# Reading an antibody interface with an Rrf2 family regulator

The target, an Rrf2 family transcriptional regulator from Planctomycetaceae: MISQTEAYALRAMTCLAFRFPEFMTRDQLSQAADVPHAYLPKIMLELNRTGLIRSQRGQNGGYALIPTPQEISLLDVIKSVKAGSPREQYPWNAASSSEVQQLDQHLNHTFSLLETSLEQTSLADIFNISNRPSTEVPDCVQQ

The starting antibody Fv: VH: QVQLVQSGAEVKKPGSSVKVSCKASGGSFRSQIMSWVRQAPGQGLEWMGSIRVFDGKTNYAQKFQGRVTITADESTSTAYMELSSLRSEDTAVYYCARQTPEGFGHWGQGTLVTVSS VL: DIQMTQSPSSVSASVGDRVTITCRASQGINNYLNWYQQKPGKAPKLLIYAASKLQSGVPSRFSGSGSGTDFTLTISSLQPEDFATYYCQQLESGHTFGQGTKVEIK

Predicted structure:
Amino acid sequence: MISQTEAYALRAMTCLAFRFPEFMTRDQLSQAADVPHAYLPKIMLELNRTGLIRSQRGQNGGYALIPTPQEISLLDVIKSVKAGSPREQYPWNAASSSEVQQLDQHLNHTFSLLETSLEQTSLADIFNISNRPSTEVPDCVQQ
Amino acid sequence: QVQLVQSGAEVKKPGSSVKVSCKASGGSFRSQIMSWVRQAPGQGLEWMGSIRVFDGKTNYAQKFQGRVTITADESTSTAYMELSSLRSEDTAVYYCARQTPEGFGHWGQGTLVTVSS
Amino acid sequence: DIQMTQSPSSVSASVGDRVTITCRASQGINNYLNWYQQKPGKAPKLLIYAASKLQSGVPSRFSGSGSGTDFTLTISSLQPEDFATYYCQQLESGHTFGQGTKVEIK
């Protein structure tokens, strides 16, 4: 379903969304999002290339979102790391028997619903506190 | 360092369209999010919409939905804002701005569009 | 749409005065609130982001406070270069500017 790279990207972006508009250092983000320190720069490079984050060097450097959390869908994040959607990862075969074509039609519809849900869910929707019990705090915030 | 240079002033008739350009220099254009903001004479600032250059995804203010089209051309590092069905109340200075995590930190010089019959 | 209402629409003040400008959102916007300064004939300049964080290069006499729906920009000791129009901007859902507050010499 969701690849390891896509999962890491989603976790990192969620932590940045909670801290928006602040920068998080590589170490802070790696620890808060539980993403391997050595792997994080590769993920953030792809997110930077798509304009979803700004990468900044120096003492007050790190990573920050460029769009607001409301402007970034979960699907945006998944597509930015080039792993493709679940629909694109399925081996579609238009020349199959009618029974397999009916299966493929049902799967195509199901994956389309998943993509729609991911597109309609923003990073801001993850942190809508008004509907949460007071005892549930996101784990990616250490301060 | 991003610098934003806009096209020159325009005079238009009601019912026509205008297309304002914003050429970016410095940095990677592909990774930018560009917004358009207008200001009528003696009035405040009004956000019109934005574009993510990478995938062309736009976000328009409700007021301008259906009349505004924002595009970008990576080959020329230029963003465009086109406003159709012009009215006299569309007379304004039109700004492009680069969106950063802190906000709109880089602005073009502005383009005066005058709509008169 | 989220409406932003600034008050006052103008303020007449002297150098050294403390100036307070308020901005009210029609619904909660967390701390997704920026302040801009604009002088005649020029593009706006970002002063404050995230309701209270000072943009690089902005003098410390500027400060911002508030969250949710009620926000304040304060200039602790007005300087000659601070006579300008000030705008708040929400960015919770799209972008909406307040109508502006003109700070002018008494």

The site centres on the target's Ala64–Thr68 stretch, flanked by Phe20–Glu22 on the VL side and by Thr50, Asp76 and Glu119 on the VH side. Antibody residues are marked VH or VL and numbered sequentially along each chain; unmarked residues belong to the target. All structures and effects here are predicted rather than measured, and real binding may differ.

## The VH edge near Asp76

Problem: VH Ser31 grazes Asn48, Arg49, Gly51 and Ile66, while VH Arg52 forms a salt bridge with Asp76. What follows from alanine in place of VH Ser31 and valine in place of VH Arg52?

Solution: The pair is predicted to destabilize the complex greatly, leaving no reliable pose. Losing the salt bridge is a plausible cause, though neither mutation is tested alone. The starting design remains the parent, the basis for the next step.

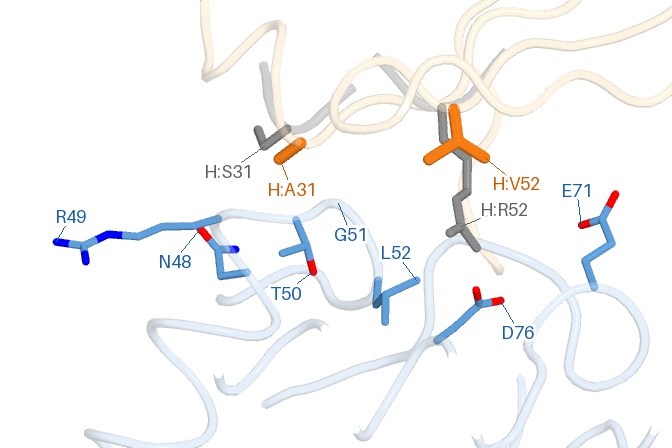
Alanine at VH 31 and valine at VH 52 (orange) overlay the parent's side chains (gray) near target Arg49 and Asp76 (blue). Here and below, any dashes link polar atoms that lie close in one sampled model; only those that persist from model to model count as bonds in the text.

## The VL rim

Problem: VL Ser93 brushes Gln70. What does asparagine in its place do?

Solution: Predicted stability is essentially unchanged, and the parent stays. Asparagine rests against Gln70, but this contact apparently adds little.

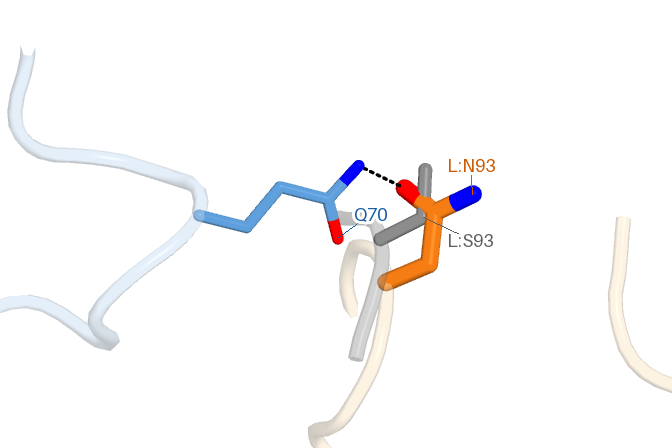
Asparagine in place of VL Ser93, beside Gln70.

Problem: VL Asn30, in CDR-L1, has no lasting target contact. How does isoleucine fare in its place?

Solution: It is predicted to stabilize the complex and is carried forward. Isoleucine meets Ile129, probably burying nonpolar surface that asparagine leaves unused.

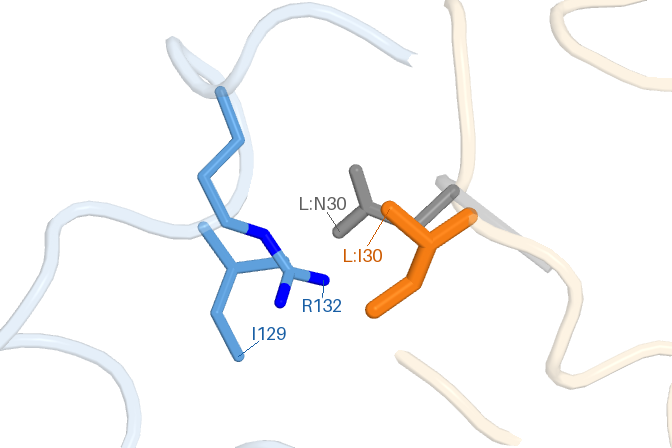
Isoleucine in place of VL Asn30, near Ile129 and Arg132.

## The Thr50 and Thr68 patches

Problem: VH Phe54 lies against Thr50, and VL Asn31 skims Phe20. What happens with isoleucine in place of VH Phe54 and serine in place of VL Asn31?

Solution: Strong destabilization is predicted, and both are dropped. No dependable pose emerges to show which mutation is responsible.

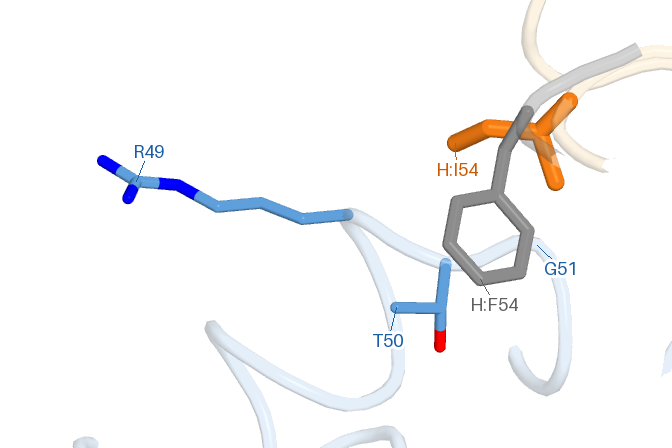
Isoleucine in place of VH Phe54, near Arg49, Thr50 and Gly51.

Problem: What about alanine in place of VH Phe54, at that same Thr50 contact?

Solution: The modelled complex is about as stable as before, so the parent stays. Alanine still touches Thr50; VH Arg52 gains contact with Leu52, while VH Pro101 loses Leu65. The aromatic ring seems dispensable.

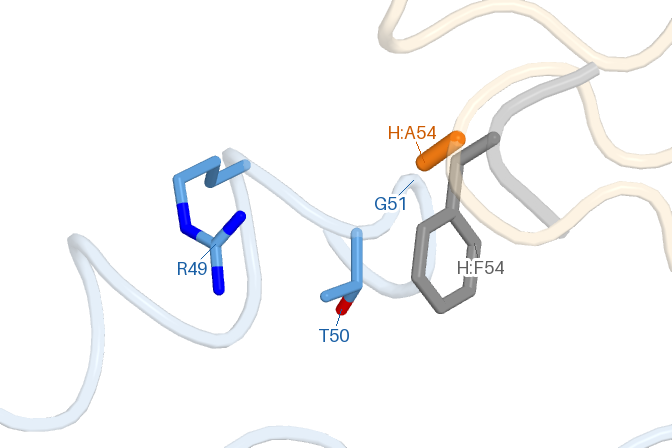
Alanine in place of VH Phe54, beside Thr50.

Problem: In CDR-L3, VL Leu91 lightly touches Thr68, and VL Glu92 grazes Thr68 and Gln70. What comes of serine in place of the leucine and threonine in place of the glutamate?

Solution: This step is predicted to destabilize the complex severely and is discarded. It yields no trustworthy pose, and the faint original contacts do not explain why.

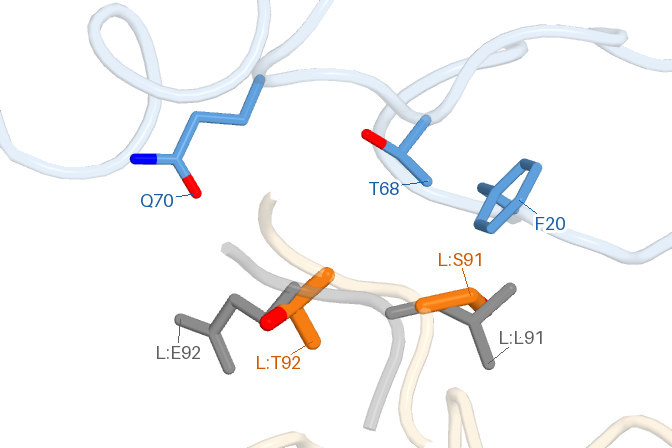
Serine at VL 91 and threonine at VL 92, near Phe20, Thr68 and Gln70.

Problem: VH Ser31 brushes the surface around Arg49, and VH Phe54 meets Thr50. How does the complex respond to leucine in place of VH Ser31 and glutamine in place of VH Phe54?

Solution: The prediction is a much less stable complex without a settled pose, so the parent stands. Leucine might crowd the surface, or glutamine might be costly to bury; this step cannot separate them.

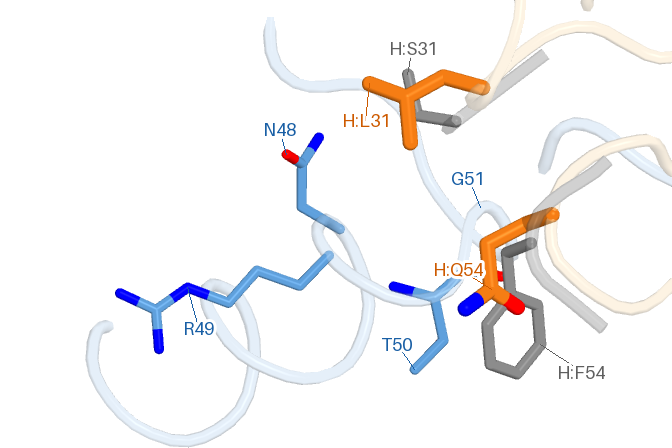
Leucine at VH 31 and glutamine at VH 54, facing Asn48 through Gly51.

## The central strands

Problem: VH Pro101, in CDR-H3, nestles against Arg54, Ala64, Leu65 and Ile66. What does phenylalanine in its place do?

Solution: It is predicted to destabilize the complex sharply and is not kept. No reliable pose remains. Proline's compact ring probably fits these strands and shapes the loop in a way phenylalanine cannot.

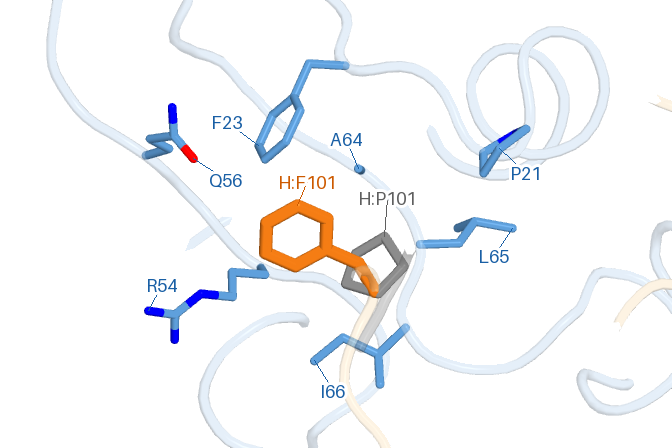
Phenylalanine in place of VH Pro101, near Phe23, Arg54 and Ala64 through Ile66.

## The tip of CDR-H2

Problem: VH Asp55 makes no consistent target contact in this parent. What results from phenylalanine in its place?

Solution: Computed stability hardly moves, and the parent is retained. The ring reaches Thr50, Leu52 and Asp76, while VH Arg52 adds contact with Pro67 and a hydrogen bond to the Glu71 backbone. Added contacts alone evidently do not ensure a predicted gain.

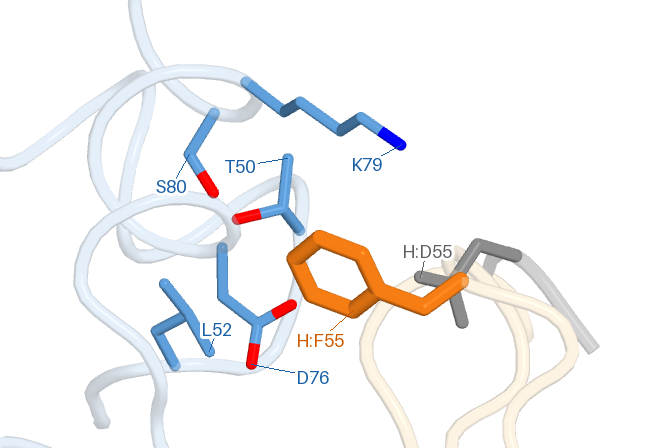
Phenylalanine in place of VH Asp55, near Thr50, Leu52 and Asp76.

Problem: What happens at the Thr50 contact with tryptophan in place of VH Phe54?

Solution: Tryptophan is predicted to destabilize the complex greatly and is dropped, with no convincing pose. Since alanine and phenylalanine are both tolerated, the larger double ring may exceed the available room.

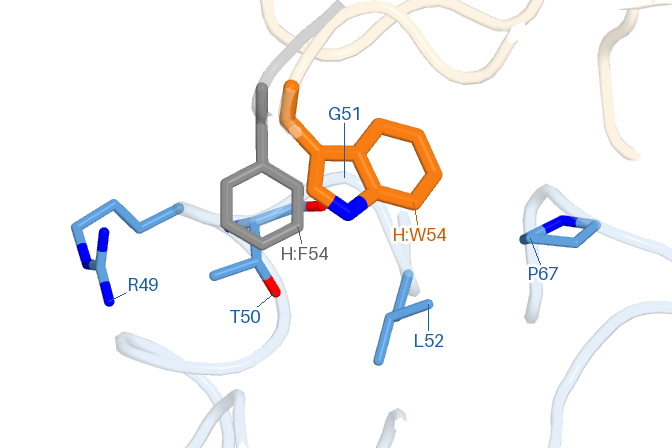
Tryptophan in place of VH Phe54, near Thr50, Leu52 and Pro67.

## The Ile66–Glu71 stretch and its neighbours

Problem: VH Gln99 hydrogen-bonds to the Ile66 backbone. VL Tyr32 bonds to the Ala17 backbone and leans on Phe20 and Pro69. What follows from arginine in place of VH Gln99 and leucine in place of VL Tyr32?

Solution: Together they are predicted to stabilize the complex, and both enter the parent. Arginine keeps the backbone bond and adds a salt bridge with Glu71; leucine retains only the Phe20 contact. The charge pairing may help, but neither mutation can be credited separately.

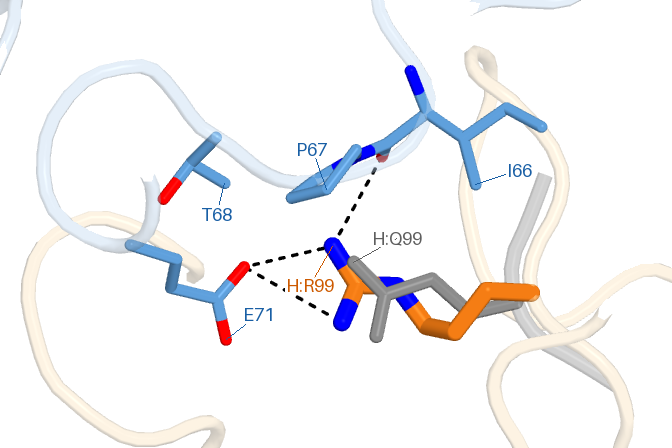
Arginine in place of VH Gln99, near Ile66 and Glu71.

Problem: VH Lys57 forms salt bridges with Asp76 and Glu119, while VH Arg99 engages Glu71 and the Ile66 backbone. What does phenylalanine in place of each do?

Solution: A large loss of stability is predicted, with no dependable pose, so neither is kept. Phenylalanine can neither pair with acidic side chains nor donate a side-chain hydrogen bond, which likely matters at one or both positions.

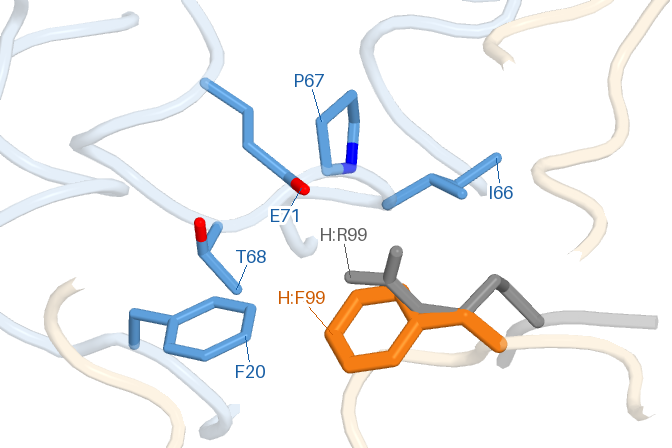
Phenylalanine in place of VH Arg99, near Ile66 and Glu71.

Problem: VL Leu91 only skims Thr68. How does aspartate fare in its place?

Solution: Aspartate is predicted to stabilize the complex and joins the parent. It sits against Thr68. VH Asn59 gains a hydrogen bond to Glu71, VH Pro101 reaches Phe23, and VH Arg99 settles against Ile66 but loses its Glu71 salt bridge. The benefit may come from this wider rearrangement, and that bridge appears nonessential.

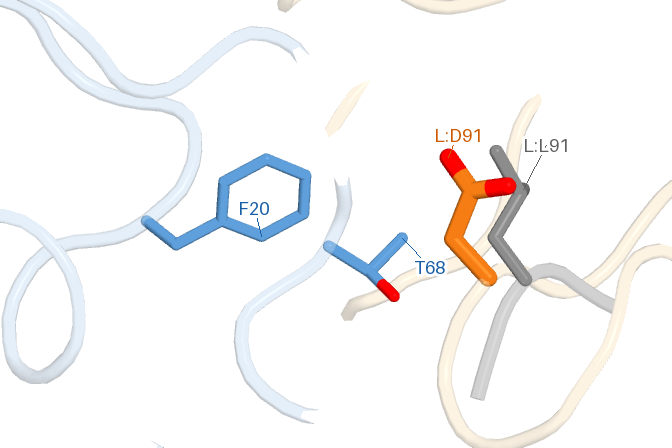
Aspartate in place of VL Leu91, near Phe20 and Thr68.

## Between Thr50 and the Asp76 helix

Problem: VH Phe54 touches Thr50, and VH Asp55 now lies near the like-charged Asp76. What comes of alanine in place of VH Phe54 with phenylalanine in place of VH Asp55?

Solution: The combination is predicted to stabilize the complex and is kept. Alanine holds the Thr50 contact, and the new ring lies against Thr50, Lys79 and Ser80. VH Ser31 closes on Arg49, while VH Arg52 meets Gly51 and hydrogen-bonds to the Thr50 backbone. Alanine may make room for the ring as charge repulsion disappears. Each mutation alone is neutral in an earlier parent, so they may cooperate, though the intervening mutations could also matter.

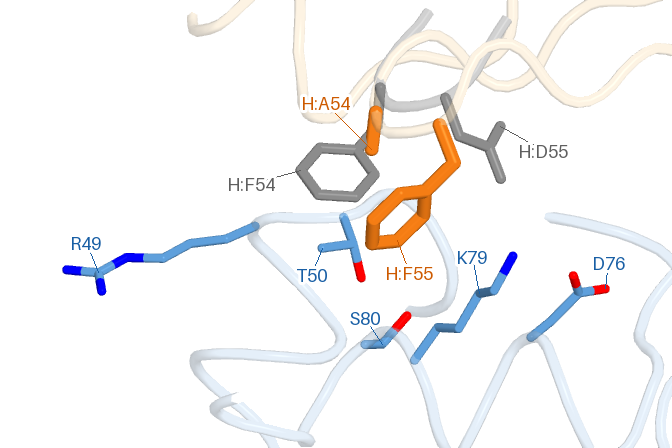
Alanine at VH 54 and phenylalanine at VH 55, near Thr50, Asp76, Lys79 and Ser80.

## The whole interface

The best design overall, predicted to form a far more stable complex than the start: VH: QVQLVQSGAEVKKPGSSVKVSCKASGGSFRSQIMSWVRQAPGQGLEWMGSIRVAFGKTNYAQKFQGRVTITADESTSTAYMELSSLRSEDTAVYYCARRTPEGFGHWGQGTLVTVSS VL: DIQMTQSPSSVSASVGDRVTITCRASQGIINLLNWYQQKPGKAPKLLIYAASKLQSGVPSRFSGSGSGTDFTLTISSLQPEDFATYYCQQDESGHTFGQGTKVEIK

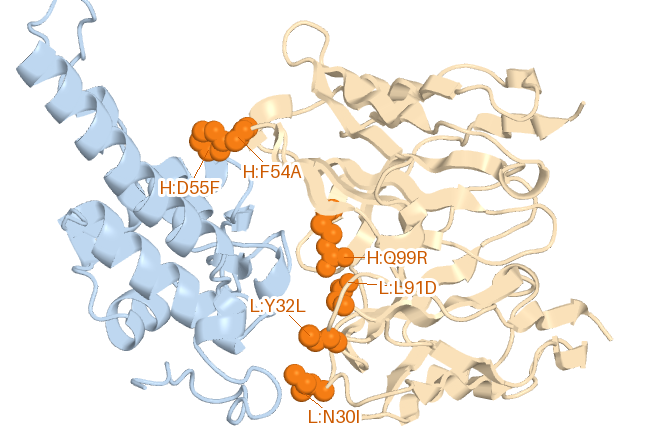
The final complex, with the target pale blue, the antibody pale orange and the mutated side chains as orange spheres.

At the centre, the predictions favor compact packing: VH Pro101 on the target's strands and VH Ile33 against Ile66 and Pro67. Facing the acidic Asp76 and Glu119, they favor keeping positive charges at VH 52 and 57. Near Thr50, the preferred arrangement is a small residue at VH 54 beside an aromatic one at VH 55.

On the VL side, they favor a hydrophobic residue at VL 30 and aspartate at VL 91 beside Thr68. VL Leu32, against Phe20, and VH Arg99, against Ile66, are supported as a pair.

The predictions argue against tryptophan at VH 54 and phenylalanine at VH 101. Less certainly, because the mutations come in pairs, they disfavor nonpolar replacements at VH 52, 57 and 99, and serine with threonine at VL 91 and 92.